Student: The target is an SMP-30/Gluconolactonase/LRE-like region domain-containing protein from Burkholderiaceae: MLLSNADGRVTGRPVPDDRRNFKPAFYPRGVVFGPDGLLYVAARGGPISTNPDDALIAYLLRFNPFSRKLVDVFASNKTVPELHRPEALVFDREGNLWITSFHNNSDPNDTDKILKLSGRTGRLLDSISLWTTGNPRATAQAILFRPDGKLFIPITGTASETTGQVRRCDTKTKQCDVIVPANSVGGPLQSPWFLIFRNSDPATLSYKGR

The starting design is a 69-residue minibinder: MIRITSVSLSGNKLRIEFETDEGKYYSEFQIVYNSKDPDLMVLKPIYSSFRNGPFDKFFLRFVYRFLKR

This is the structural model for those sequences.
């Protein structure tokens, strides 16, 4: 499934015009094929806004990639209140789903984080906090498993040299370290967005069956 | 549909040109290598025509196969 076109052009378009049936409409962000062969789409409600708190509505949708029909709303901010402005998602080897979520600025108990959802039910199983009060936001732009099972998370920085980095997390212990620091040879990292492992095709990492 | 029409690497600068039904676009990334994990390549955007779309992993697979060569 590929990029949906807002003017409704057809041919190779993965997302049917179901957006009109959503209130507010969904805007797709990240996609992945699940172990069940469905296309999982992380989306936010409403148009993209410069104010991250204006659109805390989030959807995790499942599409049949062959019929191109919506199967269901697998999760949303109504069933997973911690889910806000998701950008990326990936399945682990156990068939559970890891999804990025930004903190709600209006909730002092919230954080920037990665959520673990049940691959069967879409219920929240666990989370890894990426941010603590008093520090710059830790806005994850992607997530990817290395073949060894560690989760890698590029965090976009601001103009500050202290925020852009790549974290490596053990999903069992939730311990993370900074594998690529904000300042390294070649200058500040600032806005890491995508990751590639040279020896691992991304389409086959942890979310692809045999 | 997105169709990648060119991928080029000059030093550590990766350029991807692509077409959609809406026009022609490009993105440029600086590849940052890491001595602690020599398999890891970080793509840091220099310029990107796309706004947070649903094609991140599809681009990465194409870029992976280009860079593997």
């Amino acid at each position: 499934m590929l990029l949906s076109n807002a003017d409704g052009r057809v041919t190779g378009r993965p997302v049917p015009d179901d957006r009109r049936n959503f209130k507010p409409a969904f805007y797709p962000r990240g996609v992945v094929f699940g172990p069940d062969g469905l296309l999982y789409v992380a989306a936010r409600g409403g148009p993209i806004s410069t104010n991250p708190d204006d659109a805390l509505i989030a959807y995790l949708l499942r599409f049949n990639p062959f019929s191109r029909k919506l199967v269901d709303v697998f999760a949303s901010n109504k069933t997973v209140p911690e889910l806000h402005r998701p950008e990326a998602l990936v399945f682990d080897r156990e068939g559970n789903l890891w999804i990025t979520s930004f903190h709600n600025n209006s909730d002092p108990n919230d954080t920037d984080k990665i959520l673990k959802l049940s691959g069967r039910t879409g219920r929240l199983l666990d989370s890894i906090s990426l941010w603590t009060t008093g520090n710059p936001r830790a806005t994850a732009q992607a997530i990817l498993f290395r073949p060894d099972g560690k989760l890698f998370i590029p965090i976009t920085g601001t103009a500050s040299e202290t925020t852009g980095q790549v974290r490596r997390c053990d999903t069992k212990t939730k311990q993370c370290d900074v594998i690529v620091p904000a300042n390294s040879v070649g200058g500040p990292l600032q806005s890491p967005w995508f990751l590639i492992f040279r020896n691992s095709d991304p389409a086959t990492l942890s979310y692809k069956g045999r | 549909m997105i169709r990648i029409t060119s991928v080029s690497l000059s030093g550590n600068k990766l350029r991807i040109e692509f077409e959609t039904d809406e026009g022609k676009y490009y993105s440029e990334f600086q590849i940052v290598y890491n001595s602690k994990d020599p398999d890891l390549m970080v793509l840091k955007p220099i310029y990107s025509s796309f706004r947070n779309g649903p094609f991140d992993k599809f681009f990465l697979r194409f870029v992976y196969r280009f860079l593997k060569r």

Where do they meet?

Tutor: Binder strand 4 pairs with the target backbone along W193 to I196, while the binder's helix lies between target V31 and D201. All structures and effects on binding here are computational judgments, not measurements. Each step mutates the parent, the best design so far.

Student: What comes of N to D at position 52?

Tutor: Binder N52, in a loop, hydrogen-bonds through its backbone to target R29. Predicted stability is about unchanged, so the parent stays. The aspartate only grazes R29.

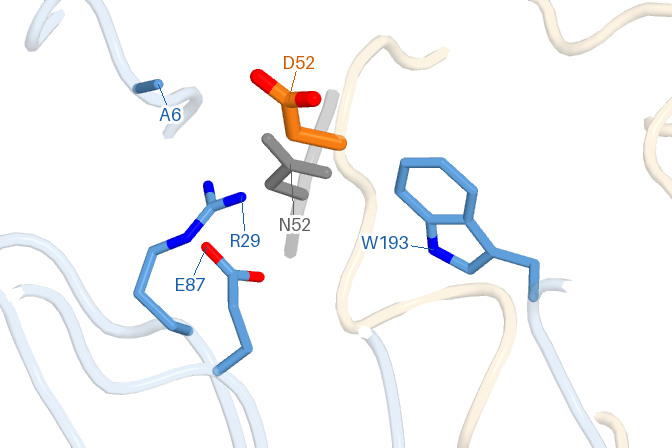
N to D at position 52 near target R29, with the old side chain gray, the new one orange and target residues blue. Dashes in these pictures mark polar contacts in a single prediction; the text follows the consensus of the predictions, so the two can differ.

Student: And E to Q at position 22 with L to R at position 40?

Tutor: Binder loop residue E22 brushes target N5 and R9; L40, on strand 4, rests against target F152, L195 and F197. The pair is predicted to destabilize the complex greatly, and no reliable pose emerges. Burying a charge at 40 is a plausible cause, though not isolated.

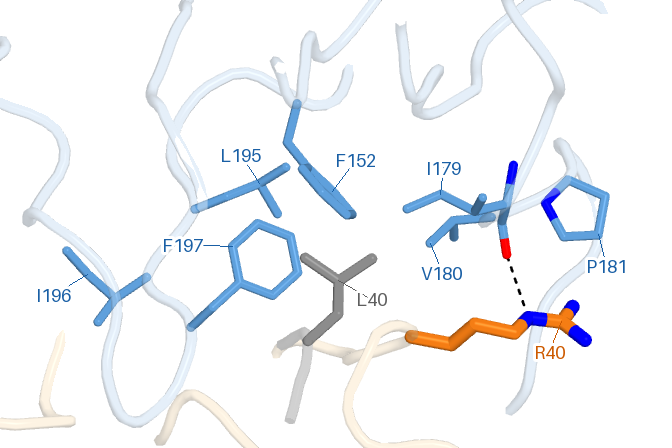
L to R at position 40 near target F152, L195 and F197.

Student: What about K to P at position 57?

Tutor: Binder K57, in the helix, skims target V31, L89 and I143. The mutation is predicted to leave stability much the same. The pose shifts and proline just reaches V31; perhaps there is little to lose.

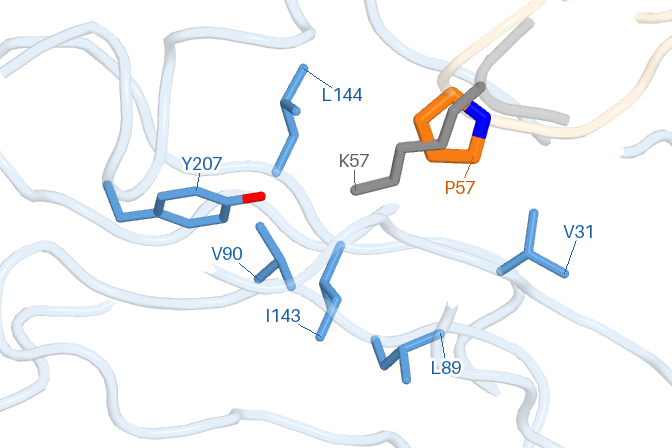
K to P at position 57 near target V31, L89 and I143.

Student: L to W at position 40 with L to S at position 60?

Tutor: Binder L40 meets the patch around target F152, and helix residue L60 covers target F194, I196 and P202. Together these are predicted to destabilize the complex. No trustworthy pose results, so crowding at 40 and lost hydrophobic surface at 60 remain guesses.

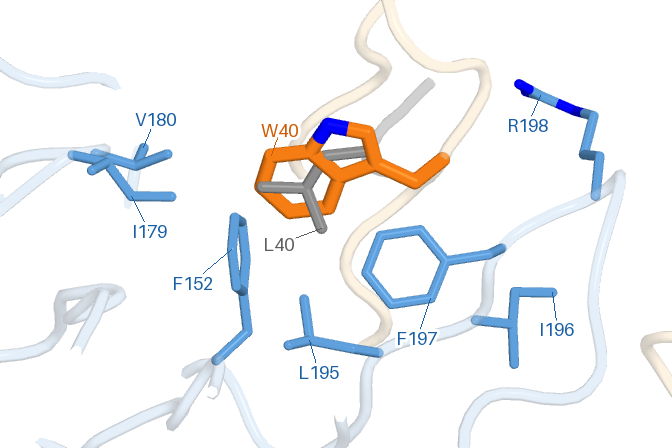
L to W at position 40 near target F152, L195 and F197.

Student: How about L to F at position 43 with G to I at position 53?

Tutor: Binder L43, on strand 4, pairs with the backbone of target W193 and F194 and leans on F194 and I196; loop residue G53 grazes target R29. This step is predicted to stabilize the complex and becomes the parent. Phenylalanine keeps the same partners, while isoleucine brushes W193. The ring may cover that hydrophobic surface better, but either mutation could be responsible.

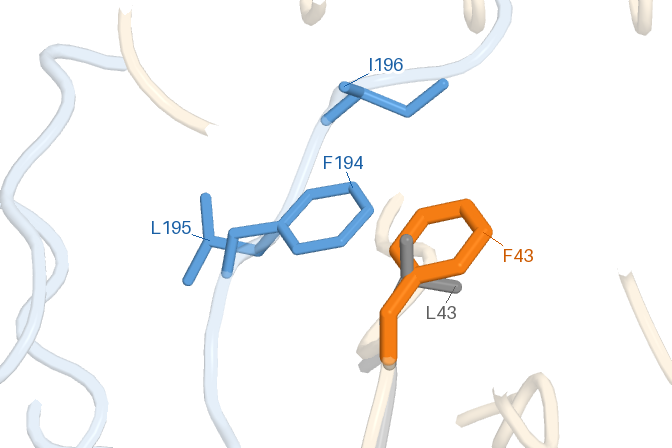
L to F at position 43 near target F194 and I196.

Student: What does M to E at position 41 do?

Tutor: Binder M41, on strand 4, pairs with the backbone of target I196 and lies against I196 and R198. Glutamate is predicted to destabilize the complex. It adds a salt bridge to R198, but the pose shifts and binder D39 loses packing on target R198 and N199. The charge pair apparently fails to repay that disturbance.

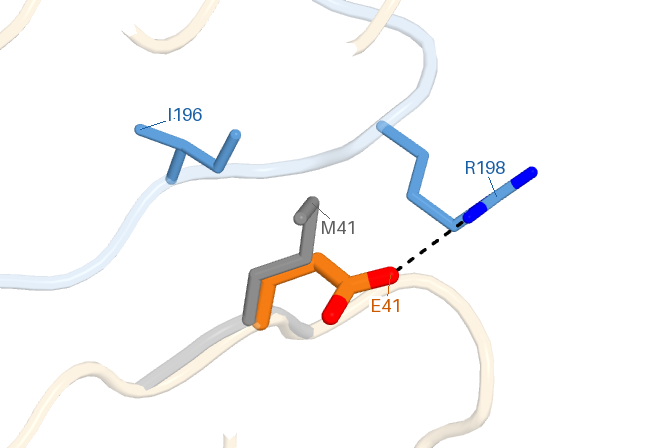
M to E at position 41 near target I196 and R198.

Student: And L to F at position 60 with Y to N at position 64?

Tutor: In the binder's helix, L60 touches target F194, I196 and P202, and Y64 spans target I196 and R198 to P202. The combination is predicted to destabilize the complex. Phenylalanine loses P202; asparagine hydrogen-bonds to the backbone of target F197 and S200 but packs only against I196. Reduced coverage may outweigh the new bonds.

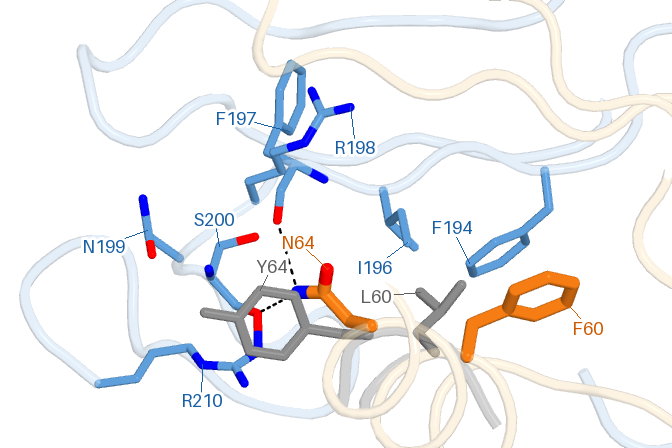
Y to N at position 64 and L to F at position 60 near target F194, I196 and S200.

Student: F to L at position 29 with F to P at position 58?

Tutor: Binder F29, on strand 3, rests on target F194, and helix residue F58 skims target V31. These are predicted to destabilize the complex severely. Leucine retains F194, while proline has no lasting contact. Proline may distort the helix, though its share is uncertain.

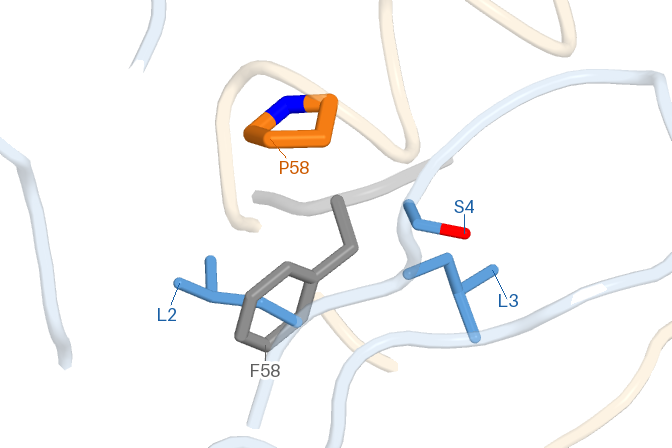
F to P at position 58 near target L2, L3 and S4, with the old binder overlaid on the new pose.

Student: What about N to D at position 52 in this parent?

Tutor: Binder N52 hydrogen-bonds to target R29. Predicted stability hardly moves, and the parent stays. Aspartate forms a salt bridge with R29, probably trading one polar contact for a comparable one.

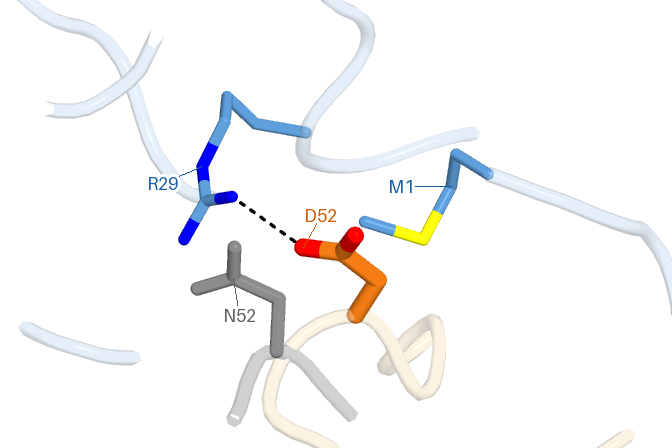
N to D at position 52 near target M1 and R29.

Student: And L to Y at position 40?

Tutor: Binder L40 nestles among target F152, I179, L195 and F197. Tyrosine is predicted to destabilize the complex greatly. It reaches target V180 but loses L195, and binder D37 loses its salt bridge to target R146. The pocket seems ill suited to a larger, more polar residue.

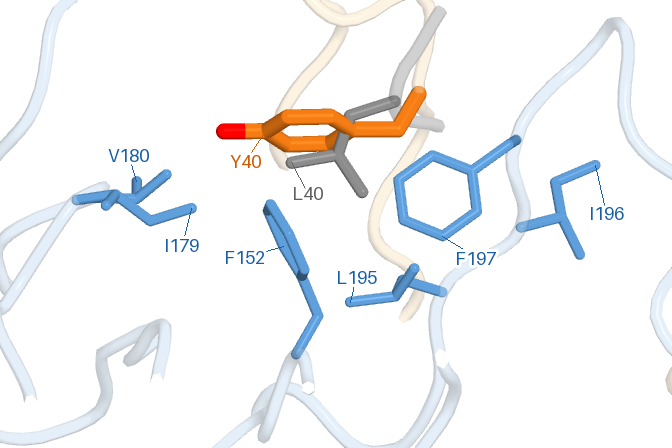
L to Y at position 40 near target F152, I179, L195 and F197.

Student: How does F to Y at position 43 fare?

Tutor: Binder F43 lies on target F194 and I196. The added hydroxyl is predicted to destabilize the complex. Those contacts and the backbone pairing survive, but the pose shifts and binder K44 leaves target L189. A polar tip may be awkward on this hydrophobic surface.

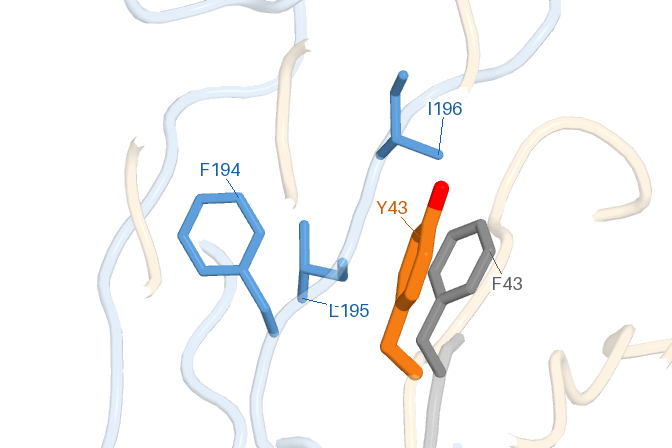
F to Y at position 43 near target F194 and I196.

Student: D to A at position 56 with K to R at position 57?

Tutor: Binder loop residue D56 has no persistent partner in this parent, and K57 grazes target V31. The pair is predicted to destabilize the complex. Alanine meets target F194 as binder F55 loses it, and arginine makes only glancing contacts. The contacts single out neither mutation.

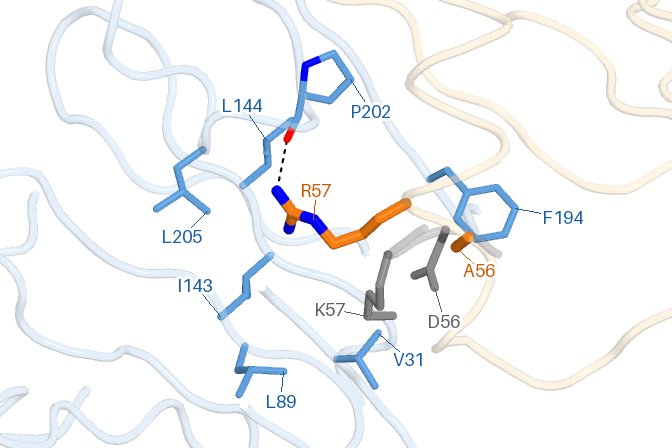
K to R at position 57 and D to A at position 56 near target V31 and F194.

Student: What about K to E at position 44?

Tutor: Binder K44, on strand 4, touches target L189 and hydrogen-bonds to the backbone of P188. This mutation is predicted to stabilize the complex greatly and is carried forward. Glutamate lies along target L189 to P192, hydrogen-bonding to the backbone of Q190 and S191. That loop likely offers amide hydrogens, which suit a carboxylate and not lysine.

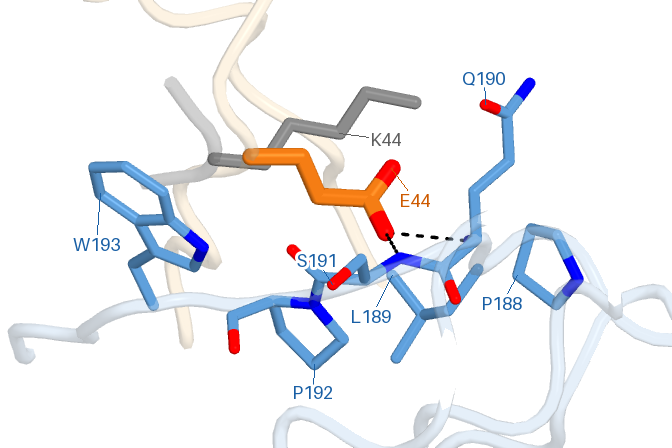
K to E at position 44 near target P188 to W193.

Student: And I to F at position 53 with F to M at position 58?

Tutor: Binder I53 now bonds through its backbone to target R29, and F58 sits against target V31, F33 and L39. The step is predicted to destabilize the complex. The new phenylalanine finds no steady partner, and methionine touches target M1 and F33. Losing either the bond or the aromatic packing could explain it.

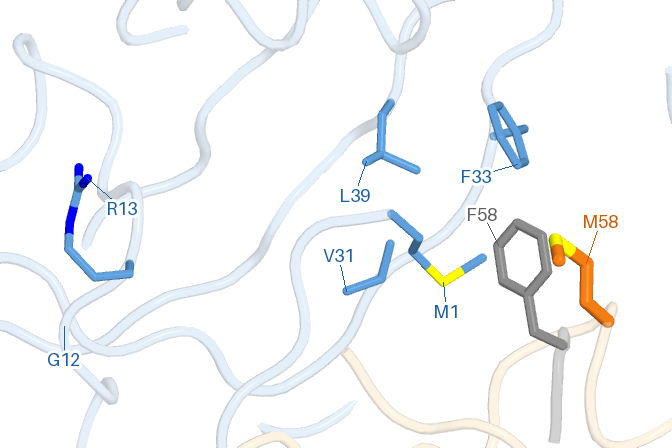
F to M at position 58 near target V31, F33 and L39.

Student: F to W at position 29 with Y to H at position 64?

Tutor: Binder F29 touches target W193 and F194, while Y64 covers target I196 and R198 to P202. Together they are predicted to destabilize the complex sharply. Tryptophan keeps both partners; histidine bonds to the backbone of R198 and S200 but loses N199 and D201. Extra bulk at 29 or thinner coverage at 64 may be responsible.

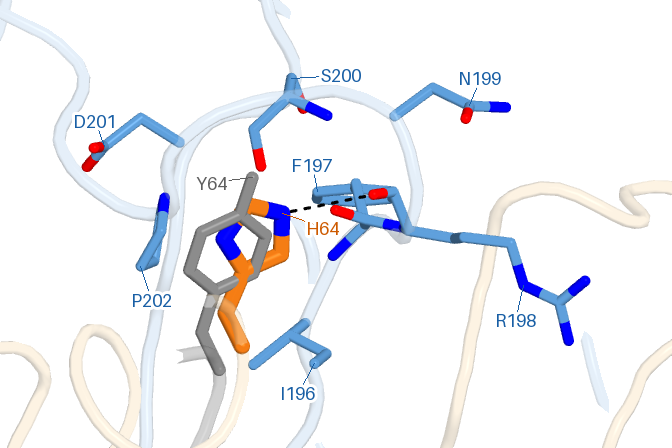
Y to H at position 64 near target I196 to P202.

Student: What happens with D to Y at position 56?

Tutor: In this parent, binder D56 forms a salt bridge with target R13, touches G30 and V31, and bonds to the V31 backbone. Tyrosine is predicted to destabilize the complex greatly. The pose shifts, tyrosine lands on target A142 and F194, and binder F55 loses target Q141, A142 and W193. Aspartate probably anchors this loop.

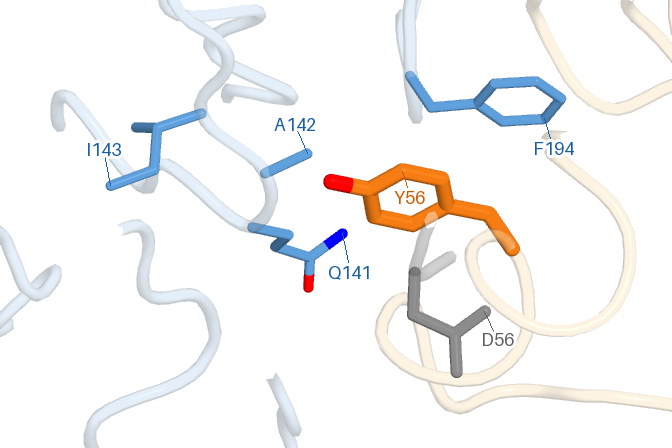
D to Y at position 56 near target A142 and F194, with the old binder overlaid on the new pose.

Student: And M to H at position 1?

Tutor: Binder M1 only brushes target V10 and T11. Histidine is predicted to destabilize the complex. It grazes target V10 and R13, and such faint contacts leave the result unexplained.

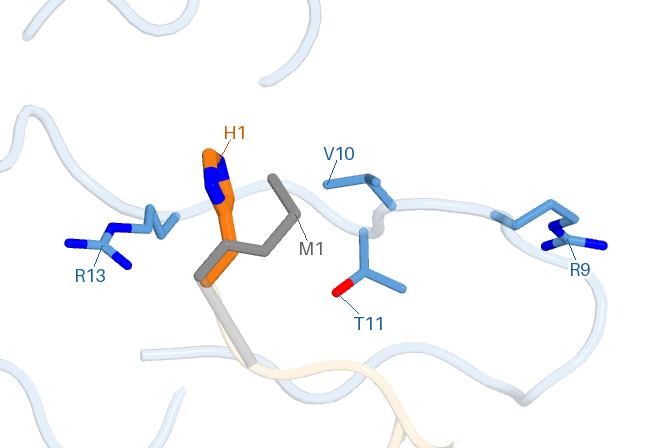
M to H at position 1 near target V10, T11 and R13.

Student: D to E at position 37 with D to H at position 56?

Tutor: Both binder loop residues form salt bridges, D37 with target R146 and D56 with target R13. The pair is predicted to destabilize the complex severely. Glutamate keeps its bridge and adds one to target R168, but histidine moves to target W193 and F194 as the pose shifts. The resemblance to tyrosine at 56 suggests the lost anchor matters, without isolating it.

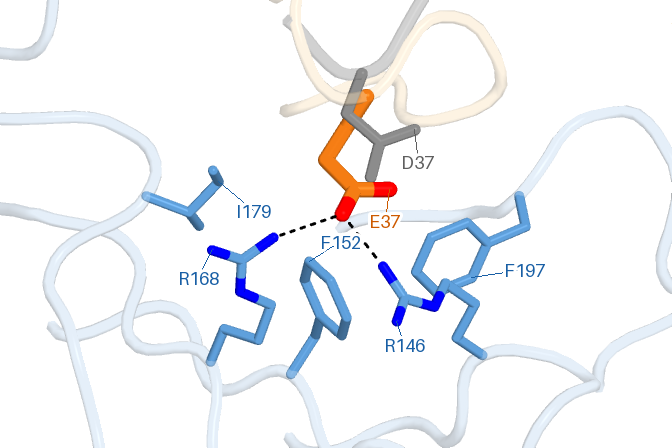
D to E at position 37 near target R146, F152 and R168.

Student: Which design comes out best?

Tutor: The one carrying L to F at position 43, G to I at position 53 and K to E at position 44, together predicted to stabilize the complex greatly relative to the start: MIRITSVSLSGNKLRIEFETDEGKYYSEFQIVYNSKDPDLMVFEPIYSSFRNIPFDKFFLRFVYRFLKR

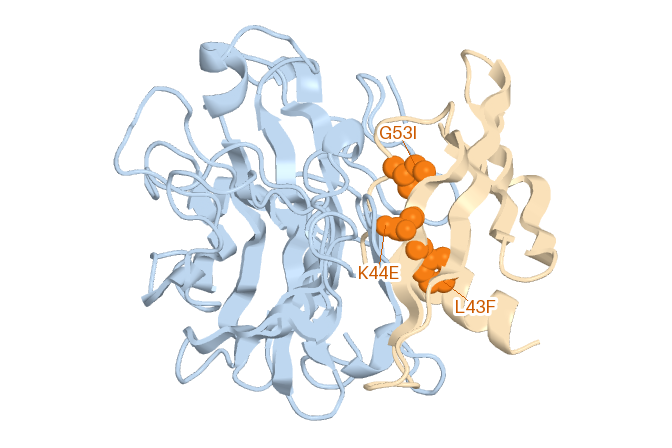
The final complex, target pale blue and binder pale orange, with mutated side chains as orange spheres.

Student: So what does this target want?

Tutor: The predictions favor a binder strand paired along target W193 to I196, with a compact hydrophobic leucine at 40, methionine over glutamate at 41, phenylalanine over tyrosine at 43, and glutamate at 44 to accept backbone hydrogen bonds. Alongside, they favor aspartate at 56, facing target R13. Paired mutations support, less directly, keeping binder F29, F58, L60 and Y64 for broad packing. They disfavor bulk or charge at 40, rings at 56, and gaining polar contacts at the expense of existing packing.